# Mutational analysis of a minibinder against a Salmonella phage tail assembly protein

The target is a phage tail assembly protein from Salmonella enterica.

Target sequence: MSALKKLTTITLPQEIVAVPELGEDAEIIIRQMSVGDMLEFESLCFDDQGKSSMPFNEFMMTLLICTMVDEDGNPIASMDERDVLMDSLSGTVAMRLFKAASRLNGLTAGGTDDIKKS

Starting binder sequence: SEKKMAKARRRFRKGLRLFAKVLDDVFDFLGDDMDETLENDPGLLADVFSYLNDSLDEIFNYAADDD

The predicted pose of the binder on its target:
């Protein structure tokens, strides 16, 4: 099997986050963004002049929209639903999900532990 | 301008790395049981969001400034 074929069969890391606030045994799957997903996320965070003007609550929800998936790996929300999600999720639930998404996508020091090894 | 856009994207990615350090400090402050910490201090979550918003604004406005 070529290295390219191995690369295209890699399953992206994911974390299952318990959200009992949504119901007994309710869970949300948070998945690491692919290169394409990350480029899309960056495009959503930049305006058409290459500047960022996104407040933190929009940044947080955009990351969640880009990382929350169903069991088939499909996004469970779209950018059209960002305002509804901000109105619907408690701050505690949103932060819980955001912590997982941040860790999986290298937005915390935990994702850069390789620096300590050198 | 392709070079200018590549610089802007690289600056944005540098900003993300700086913000990651801010997030790491916040999550360390909130501790291992973040849900319990936030539940026990009702004003804390609003303070955390305000702090993160100010930090994000400062980092990304500076990092994305392309004057």
């Amino acid at each position: 099997m070529s290295a390219l074929k191995k690369l295209t069969t890699i399953t992206l890391p994911q974390e299952i986050v318990a959200v009992p606030e949504l119901g007994e045994d309710a869970e949300i799957i948070i998945r690491q963004m692919s290169v394409g997903d990350m480029l899309e996320f960056e495009s959503l965070c930049f305006d058409d002049q290459g500047k960022s003007s996104m407040p933190f609550n929009e940044f947080m929800m955009t990351l969640l929209i880009c990382t929350m998936v169903d069991e088939d790996g499909n996004p469970i929300a779209s950018m059209d639903e960002r305002d509804v999600l901000m109105d619907s999720l408690s701050g505690t639930v949103a932060m819980r999900l955001f912590k997982a998404a941040s860790r999986l996508n290298g937005l915390t020091a935990g994702g850069t532990d390789d620096i300590k090894k050198s | 301008s392709e070079k200018k856009m590549a610089k802007a994207r690289r600056r944005f990615r540098k900003g993300l790395r700086l913000f990651a350090k801010v997030l790491d400090d916040v999550f360390d402050f909130l501790g291992d049981d973040m849900d319990e910490t936030l539940e026990n201090d009702p004003g804390l979550l609003a303070d955390v969001f305000s702090y993160l918003n100010d930090s994000l604004d400062e980092i990304f406005n500076y990092a994305a400034d392309d004057d």

All structures and binding outcomes described here are computed predictions, and none has been measured.

## Step 1. Leu23Val

Leu23Val, in the binder's first helix, is expected to leave affinity about where it is in the starting design, which serves as the reference until a variant improves on it. Leucine lies against target Phe98 and Leu107, whereas the shorter valine reaches only Phe98. Binder Phe27 now also meets Phe98, which may offset the loss. The mutation is not kept.

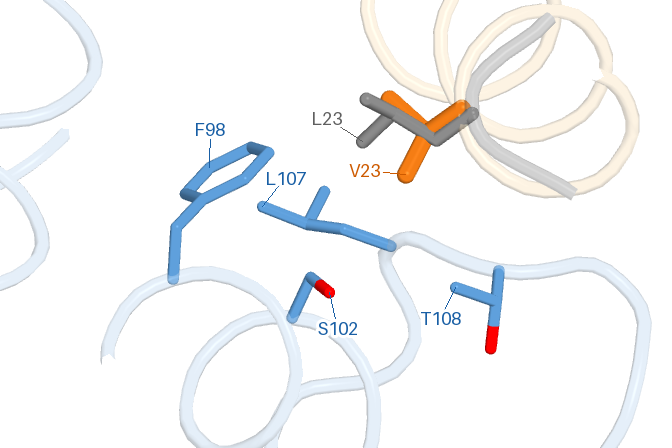
Leu23Val near target Phe98, Ser102, Leu107 and Thr108, with the old side chain in gray, the new one in orange and target residues in blue. Each close-up shows one of several predicted models, with close polar atoms joined by dashes; the description keeps to bonds found in a majority of the models.

## Step 2. Leu52Trp

In the third helix, Leu52Trp is expected to reduce affinity greatly. Leucine rests on target Phe56. Tryptophan touches target Pro55, Phe56 and Phe59 and hydrogen-bonds to the Met54 backbone, but the binder shifts position. Despite some new contacts elsewhere, binder Arg13 loses its salt bridge to target Glu42, and binder Leu16 leaves target Phe59 and Leu107. The large ring probably fits only by displacing the first helix, and Leu52 stays.

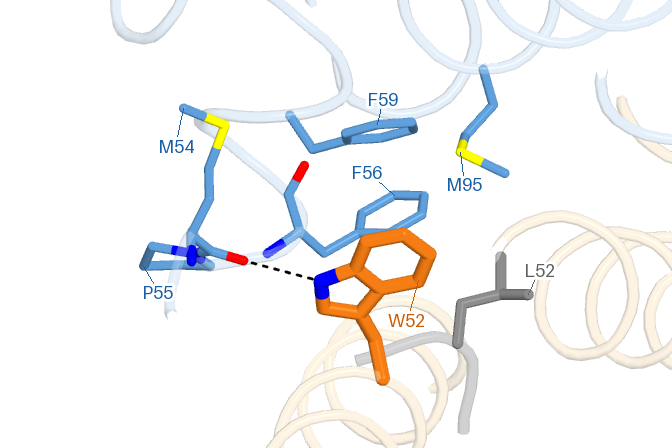
Leu52Trp with target Met54, Pro55, Phe56, Phe59 and Met95.

## Step 3. Met34Glu

Little change in affinity is predicted for Met34Glu, in the second helix. Methionine's packing against target Met95, Arg96 and Lys99 gives way to a salt bridge with Lys99, while binder Met5 and Arg9 gain contacts in the first helix. In this background the gains may balance the lost packing. The reference is unchanged.

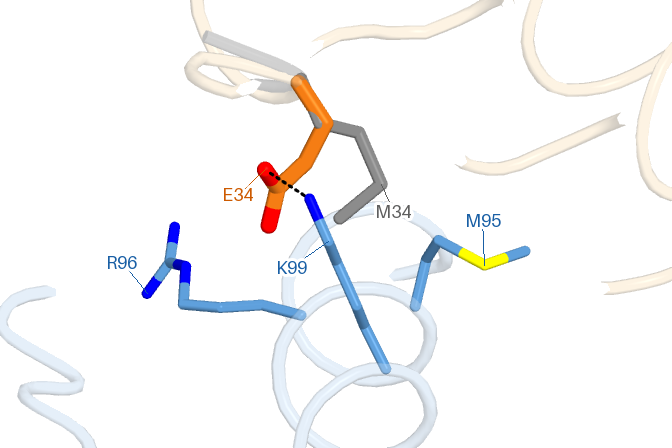
Met34Glu beside target Met95, Arg96 and Lys99.

## Step 4. Val22Ala

Val22Ala is expected to bind much as the reference does, and is not adopted. Neither side chain at this first-helix position makes lasting contact with the target, which probably explains why trimming it matters little. A new contact between binder Asn53 and target Pro55 brings no evident benefit.

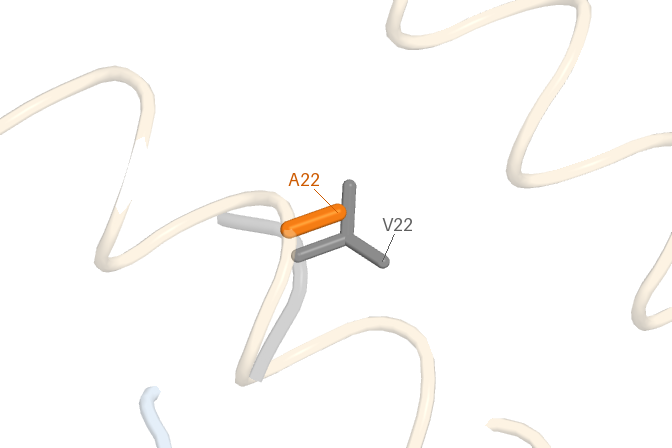
Val22Ala, with no target residue near enough to be drawn.

## Step 5. Asp35Glu

Lengthening a second-helix acid with Asp35Glu leaves predicted affinity essentially level. Both residues form a salt bridge with target Arg96. Glutamate adds packing against target Thr92 and Arg96, but also brings its negative charge close to target Glu21. These effects may cancel, and the reference retains Asp35.

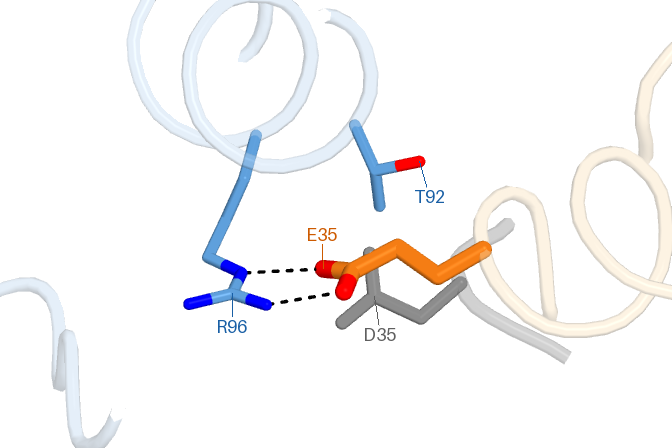
Asp35Glu next to target Thr92 and Arg96.

## Step 6. Asn53Ser

Asn53Ser, in the third helix, has no appreciable effect on expected affinity. Asparagine both leans on target Phe56 and hydrogen-bonds to its backbone. Serine preserves only the hydrogen bond, suggesting that a small polar group is sufficient here. The mutation is set aside.

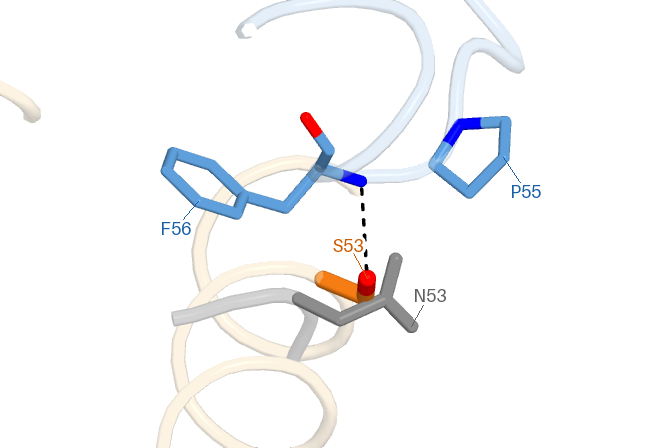
Asn53Ser with target Pro55 and Phe56.

## Step 7. Leu56Arg

Affinity is expected to hold steady with Leu56Arg. The third-helix leucine sits against the rings of target Phe56 and Phe59, and arginine exchanges these contacts for a hydrogen bond to the backbone of target Met54. That bond, with new packing of binder Met5 and Ala8 against target Phe46, may compensate. Leu56 remains in the reference.

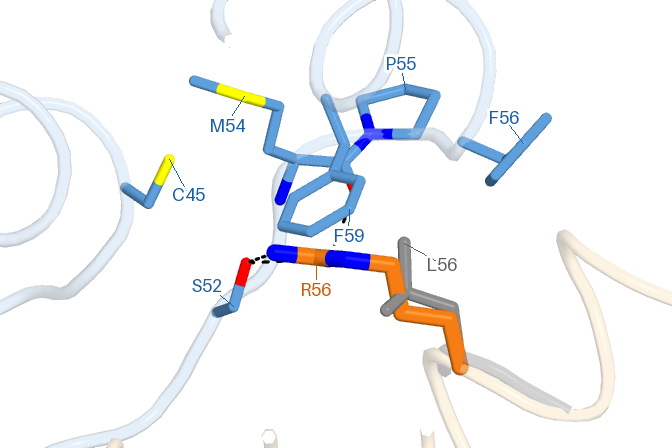
Leu56Arg among target Cys45, Ser52, Met54, Pro55, Phe56 and Phe59.

## Step 8. Phe49Trp

Phe49Trp is predicted to be neutral for affinity and is not carried forward. From the third helix, phenylalanine touches target Phe56, Met60 and Met95. Tryptophan keeps these partners and adds target Asn57. The site appears to have room for a larger ring without rewarding it.

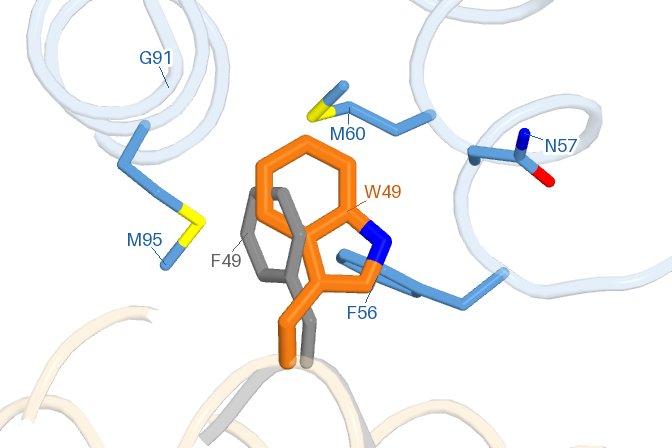
Phe49Trp with target Phe56, Asn57, Met60, Gly91 and Met95.

## Step 9. Met34Ser

With Met34Ser, expected affinity stays close to that of the reference. Serine gives up methionine's packing against target Met95, Arg96 and Lys99, but hydrogen-bonds to Lys99. As with glutamate, binder Met5 and Arg9 gain contacts elsewhere, so the tolerance may depend on compensation at a distance. Methionine is retained.

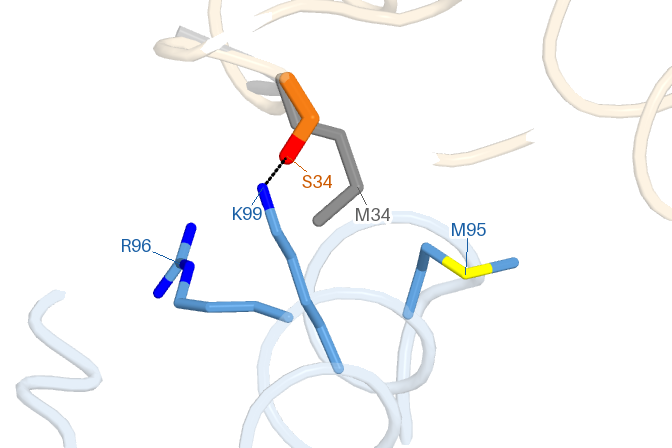
Met34Ser near target Met95, Arg96 and Lys99.

## Step 10. Phe12Tyr

Phe12Tyr, in the first helix, is expected to enhance affinity. Phenylalanine lies against target Glu42, Cys45 and Phe46. Tyrosine keeps the Glu42 and Phe46 contacts, exchanges Cys45 for Gly50, and hydrogen-bonds to Glu42. Nearby, binder Ala8 meets target Asp48, and binder Leu16 meets target Phe46. A ring with a polar tip plausibly suits this partly aromatic, partly acidic site and helps seat the helix along the target loop. This variant becomes the reference.

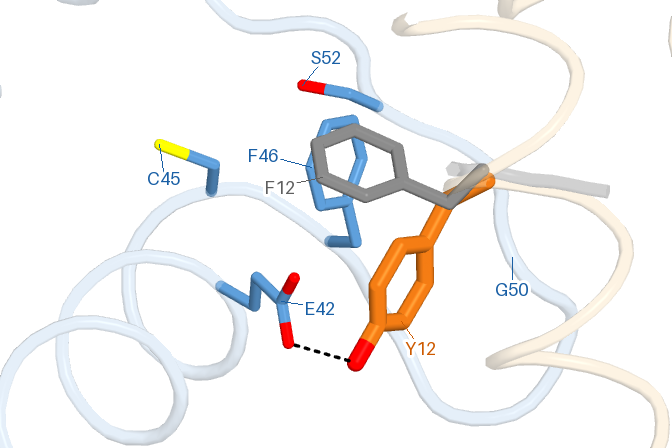
Phe12Tyr with target Glu42, Cys45, Phe46, Gly50 and Ser52.

## Step 11. Phe49Ile

Against the new reference, Phe49Ile makes little difference to predicted affinity. Phenylalanine here touches target Phe56, Met60, Gly91 and Met95, while isoleucine only grazes target Phe56 and Asn57. The contacts do not explain why so much packing can be lost at so little cost. Phe49 stays.

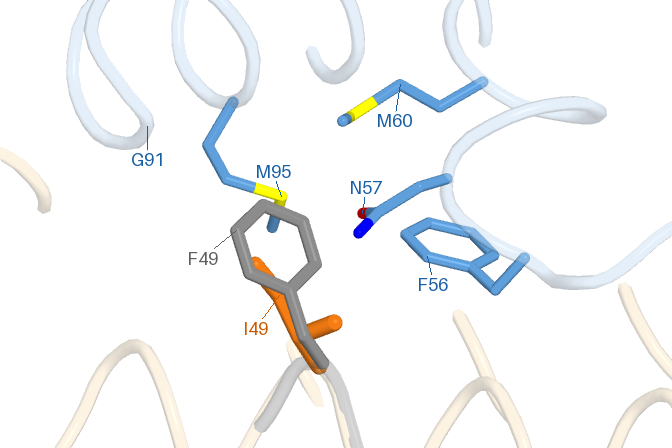
Phe49Ile near target Phe56, Asn57, Met60, Gly91 and Met95.

## Step 12. Leu45Gln

Enhanced affinity is expected from Leu45Gln, in the third helix. Leucine touches only target Gly91. Glutamine maintains that contact and adds a hydrogen bond to target Thr92, while binder Leu38 comes to rest on target Met95. The amide probably helps by engaging a polar partner that leucine cannot use. The reference now carries Phe12Tyr+Leu45Gln.

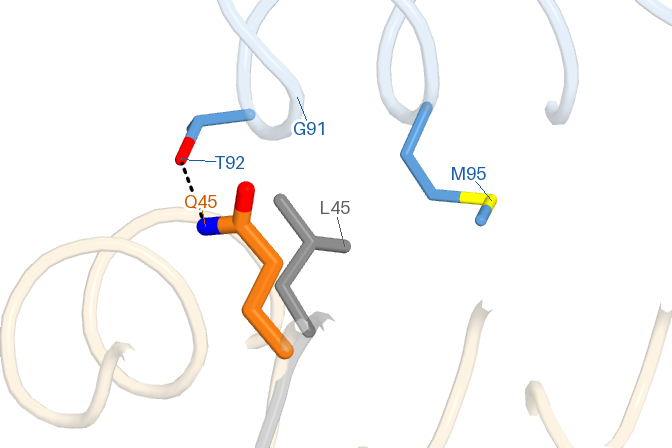
Leu45Gln beside target Gly91, Thr92 and Met95.

## Step 13. Tyr12Phe

The reversion Tyr12Phe is expected to reduce affinity. Removing the hydroxyl eliminates the hydrogen bond to target Glu42, and the ring again touches target Cys45 instead of Gly50. Binder Lys4 and Ala8 lose their contacts with target Asp48, and binder Leu16 trades target Phe46 for Leu107. This largely mirrors step 10 and suggests that tyrosine still contributes when Gln45 is present. Tyr12 is kept.

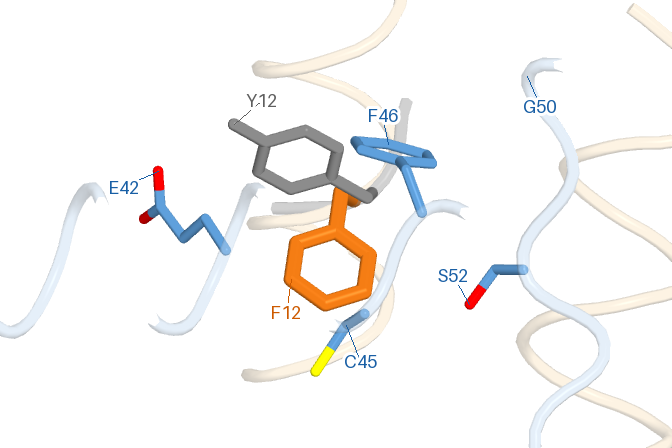
Tyr12Phe with target Glu42, Cys45, Phe46, Gly50 and Ser52.

## Step 14. Met34Glu

Applied to the Phe12Tyr+Leu45Gln reference, Met34Glu is expected to reduce affinity and is not adopted. Glutamate again forms a salt bridge with target Lys99 and forfeits the packing against target Met95. The first-helix gains of step 3 do not recur, which may leave that loss uncompensated. A mutation tolerated in one background can thus be costly in another.

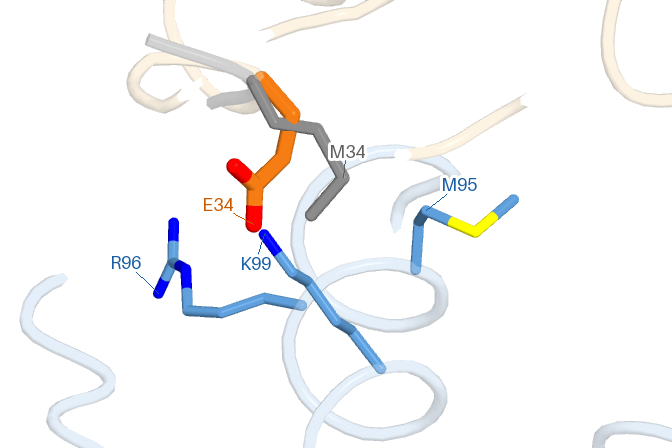
Met34Glu with target Met95, Arg96 and Lys99.

## Step 15. Leu56Gln

Leu56Gln leaves expected affinity about the same, and the reference stands. Glutamine keeps leucine's contact with target Phe56, loses target Phe59, and hydrogen-bonds to target Ser52 and the Met54 backbone. As with arginine, polar bonds seem able to replace some packing. The first-helix contacts also rearrange, and binder Tyr12 loses its hydrogen bond to target Glu42, so that bond may be only part of tyrosine's advantage.

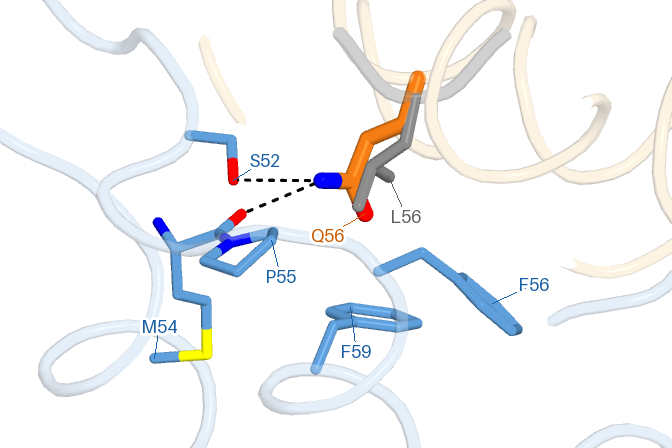
Leu56Gln among target Ser52, Met54, Pro55, Phe56 and Phe59.

## Step 16. Met34Arg

A reduction in affinity is predicted for Met34Arg. Where methionine lies against target Met95 and Lys99, arginine makes only glancing contact with Lys99. As in step 14, lost packing is a likely cause, and a positive charge may also be poorly suited to a helix bearing target Arg96 and Lys99. The reference keeps Met34.

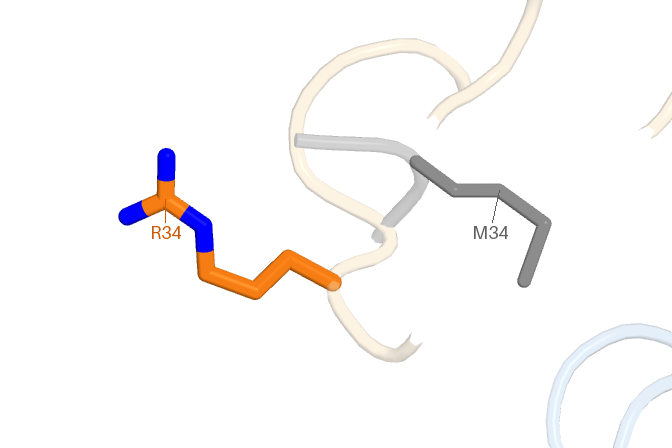
Met34Arg, with the old binder laid onto the new pose and no target residue close enough to be drawn.

## Step 17. Asn61Glu

Asn61Glu, late in the third helix, is expected neither to enhance nor to reduce affinity noticeably. Asparagine just brushes target Lys51 and Ser52, and glutamate brushes only Lys51, forming no salt bridge despite the opposite charges. The position seems too peripheral to matter much, and the mutation is dropped.

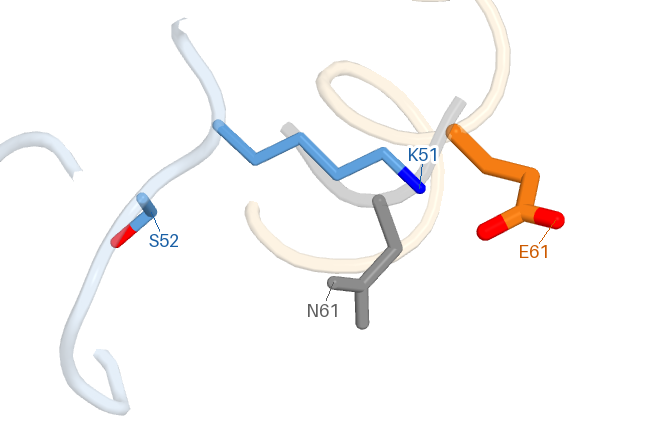
Asn61Glu near target Lys51 and Ser52.

## Step 18. Val48Trp

Val48Trp, also in the third helix, is expected to reduce affinity. Valine makes marginal contact with target Met95, and tryptophan has no persistent target partner. So small a change in contacts does not account for the result, although the bulky ring might disturb the binder's own packing. Val48 is retained.

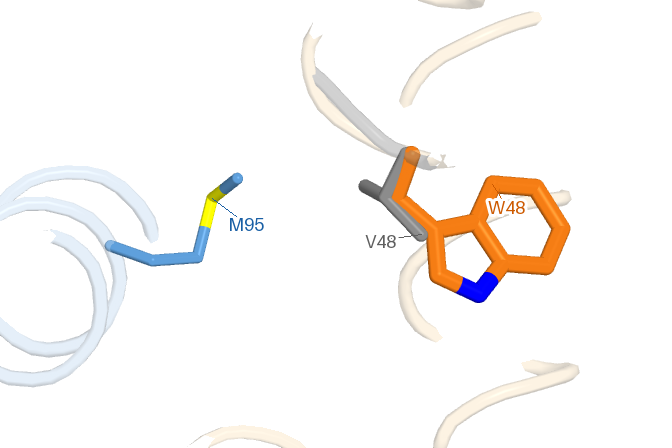
Val48Trp with target Met95.

## The resulting design

The best design overall is Phe12Tyr+Leu45Gln, which is expected to have far higher affinity than the starting binder and whose interface is predicted with confidence.

Final binder sequence: SEKKMAKARRRYRKGLRLFAKVLDDVFDFLGDDMDETLENDPGLQADVFSYLNDSLDEIFNYAADDD

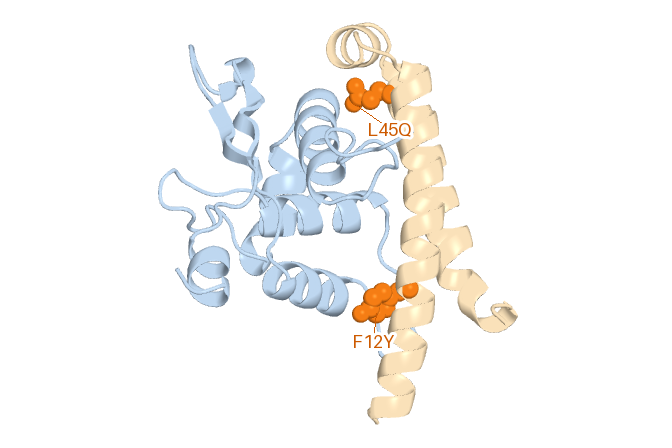
The whole final complex, with the target in pale blue, the binder in pale orange and the side chains changed by Phe12Tyr+Leu45Gln as orange spheres.

## What the target asks of a binder

The predictions favor a hydrophobic interface supplemented by well-placed polar groups. Binder Leu16, Phe19, Phe49, Leu52 and Leu56 cover the patch around target Phe56 and Phe59, while binder Ala20, Leu23, Phe27, Met34 and Leu38 cover the region around target Met95, Phe98 and Leu107. Salt bridges join binder Lys4, Arg13 and Asp35 to target Asp48, Glu42 and Arg96, respectively. Many of these positions are not mutated here, so their importance is inferred from contacts alone.

Both predicted gains come from giving an existing contact residue the ability to hydrogen-bond, with little change in size. Binder position 12 favors tyrosine against target Glu42 and Phe46, and position 45 favors glutamine beside target Thr92. Once these are present, binder position 34 is better served by methionine, which reaches target Met95, than by glutamate or arginine. Binder positions 22, 23, 35, 49, 53, 56 and 61 accept the alternatives tried without predicted benefit.

Added bulk brings no predicted gain where tryptophan is tried: it is merely tolerated at binder position 49, unfavorable at 48 and strongly unfavorable at 52. The predictions therefore favor a binder with Tyr12, Gln45 and Met34 that keeps the compact Val48 and Leu52, avoiding a charge at position 34 and tryptophan at positions 48 and 52.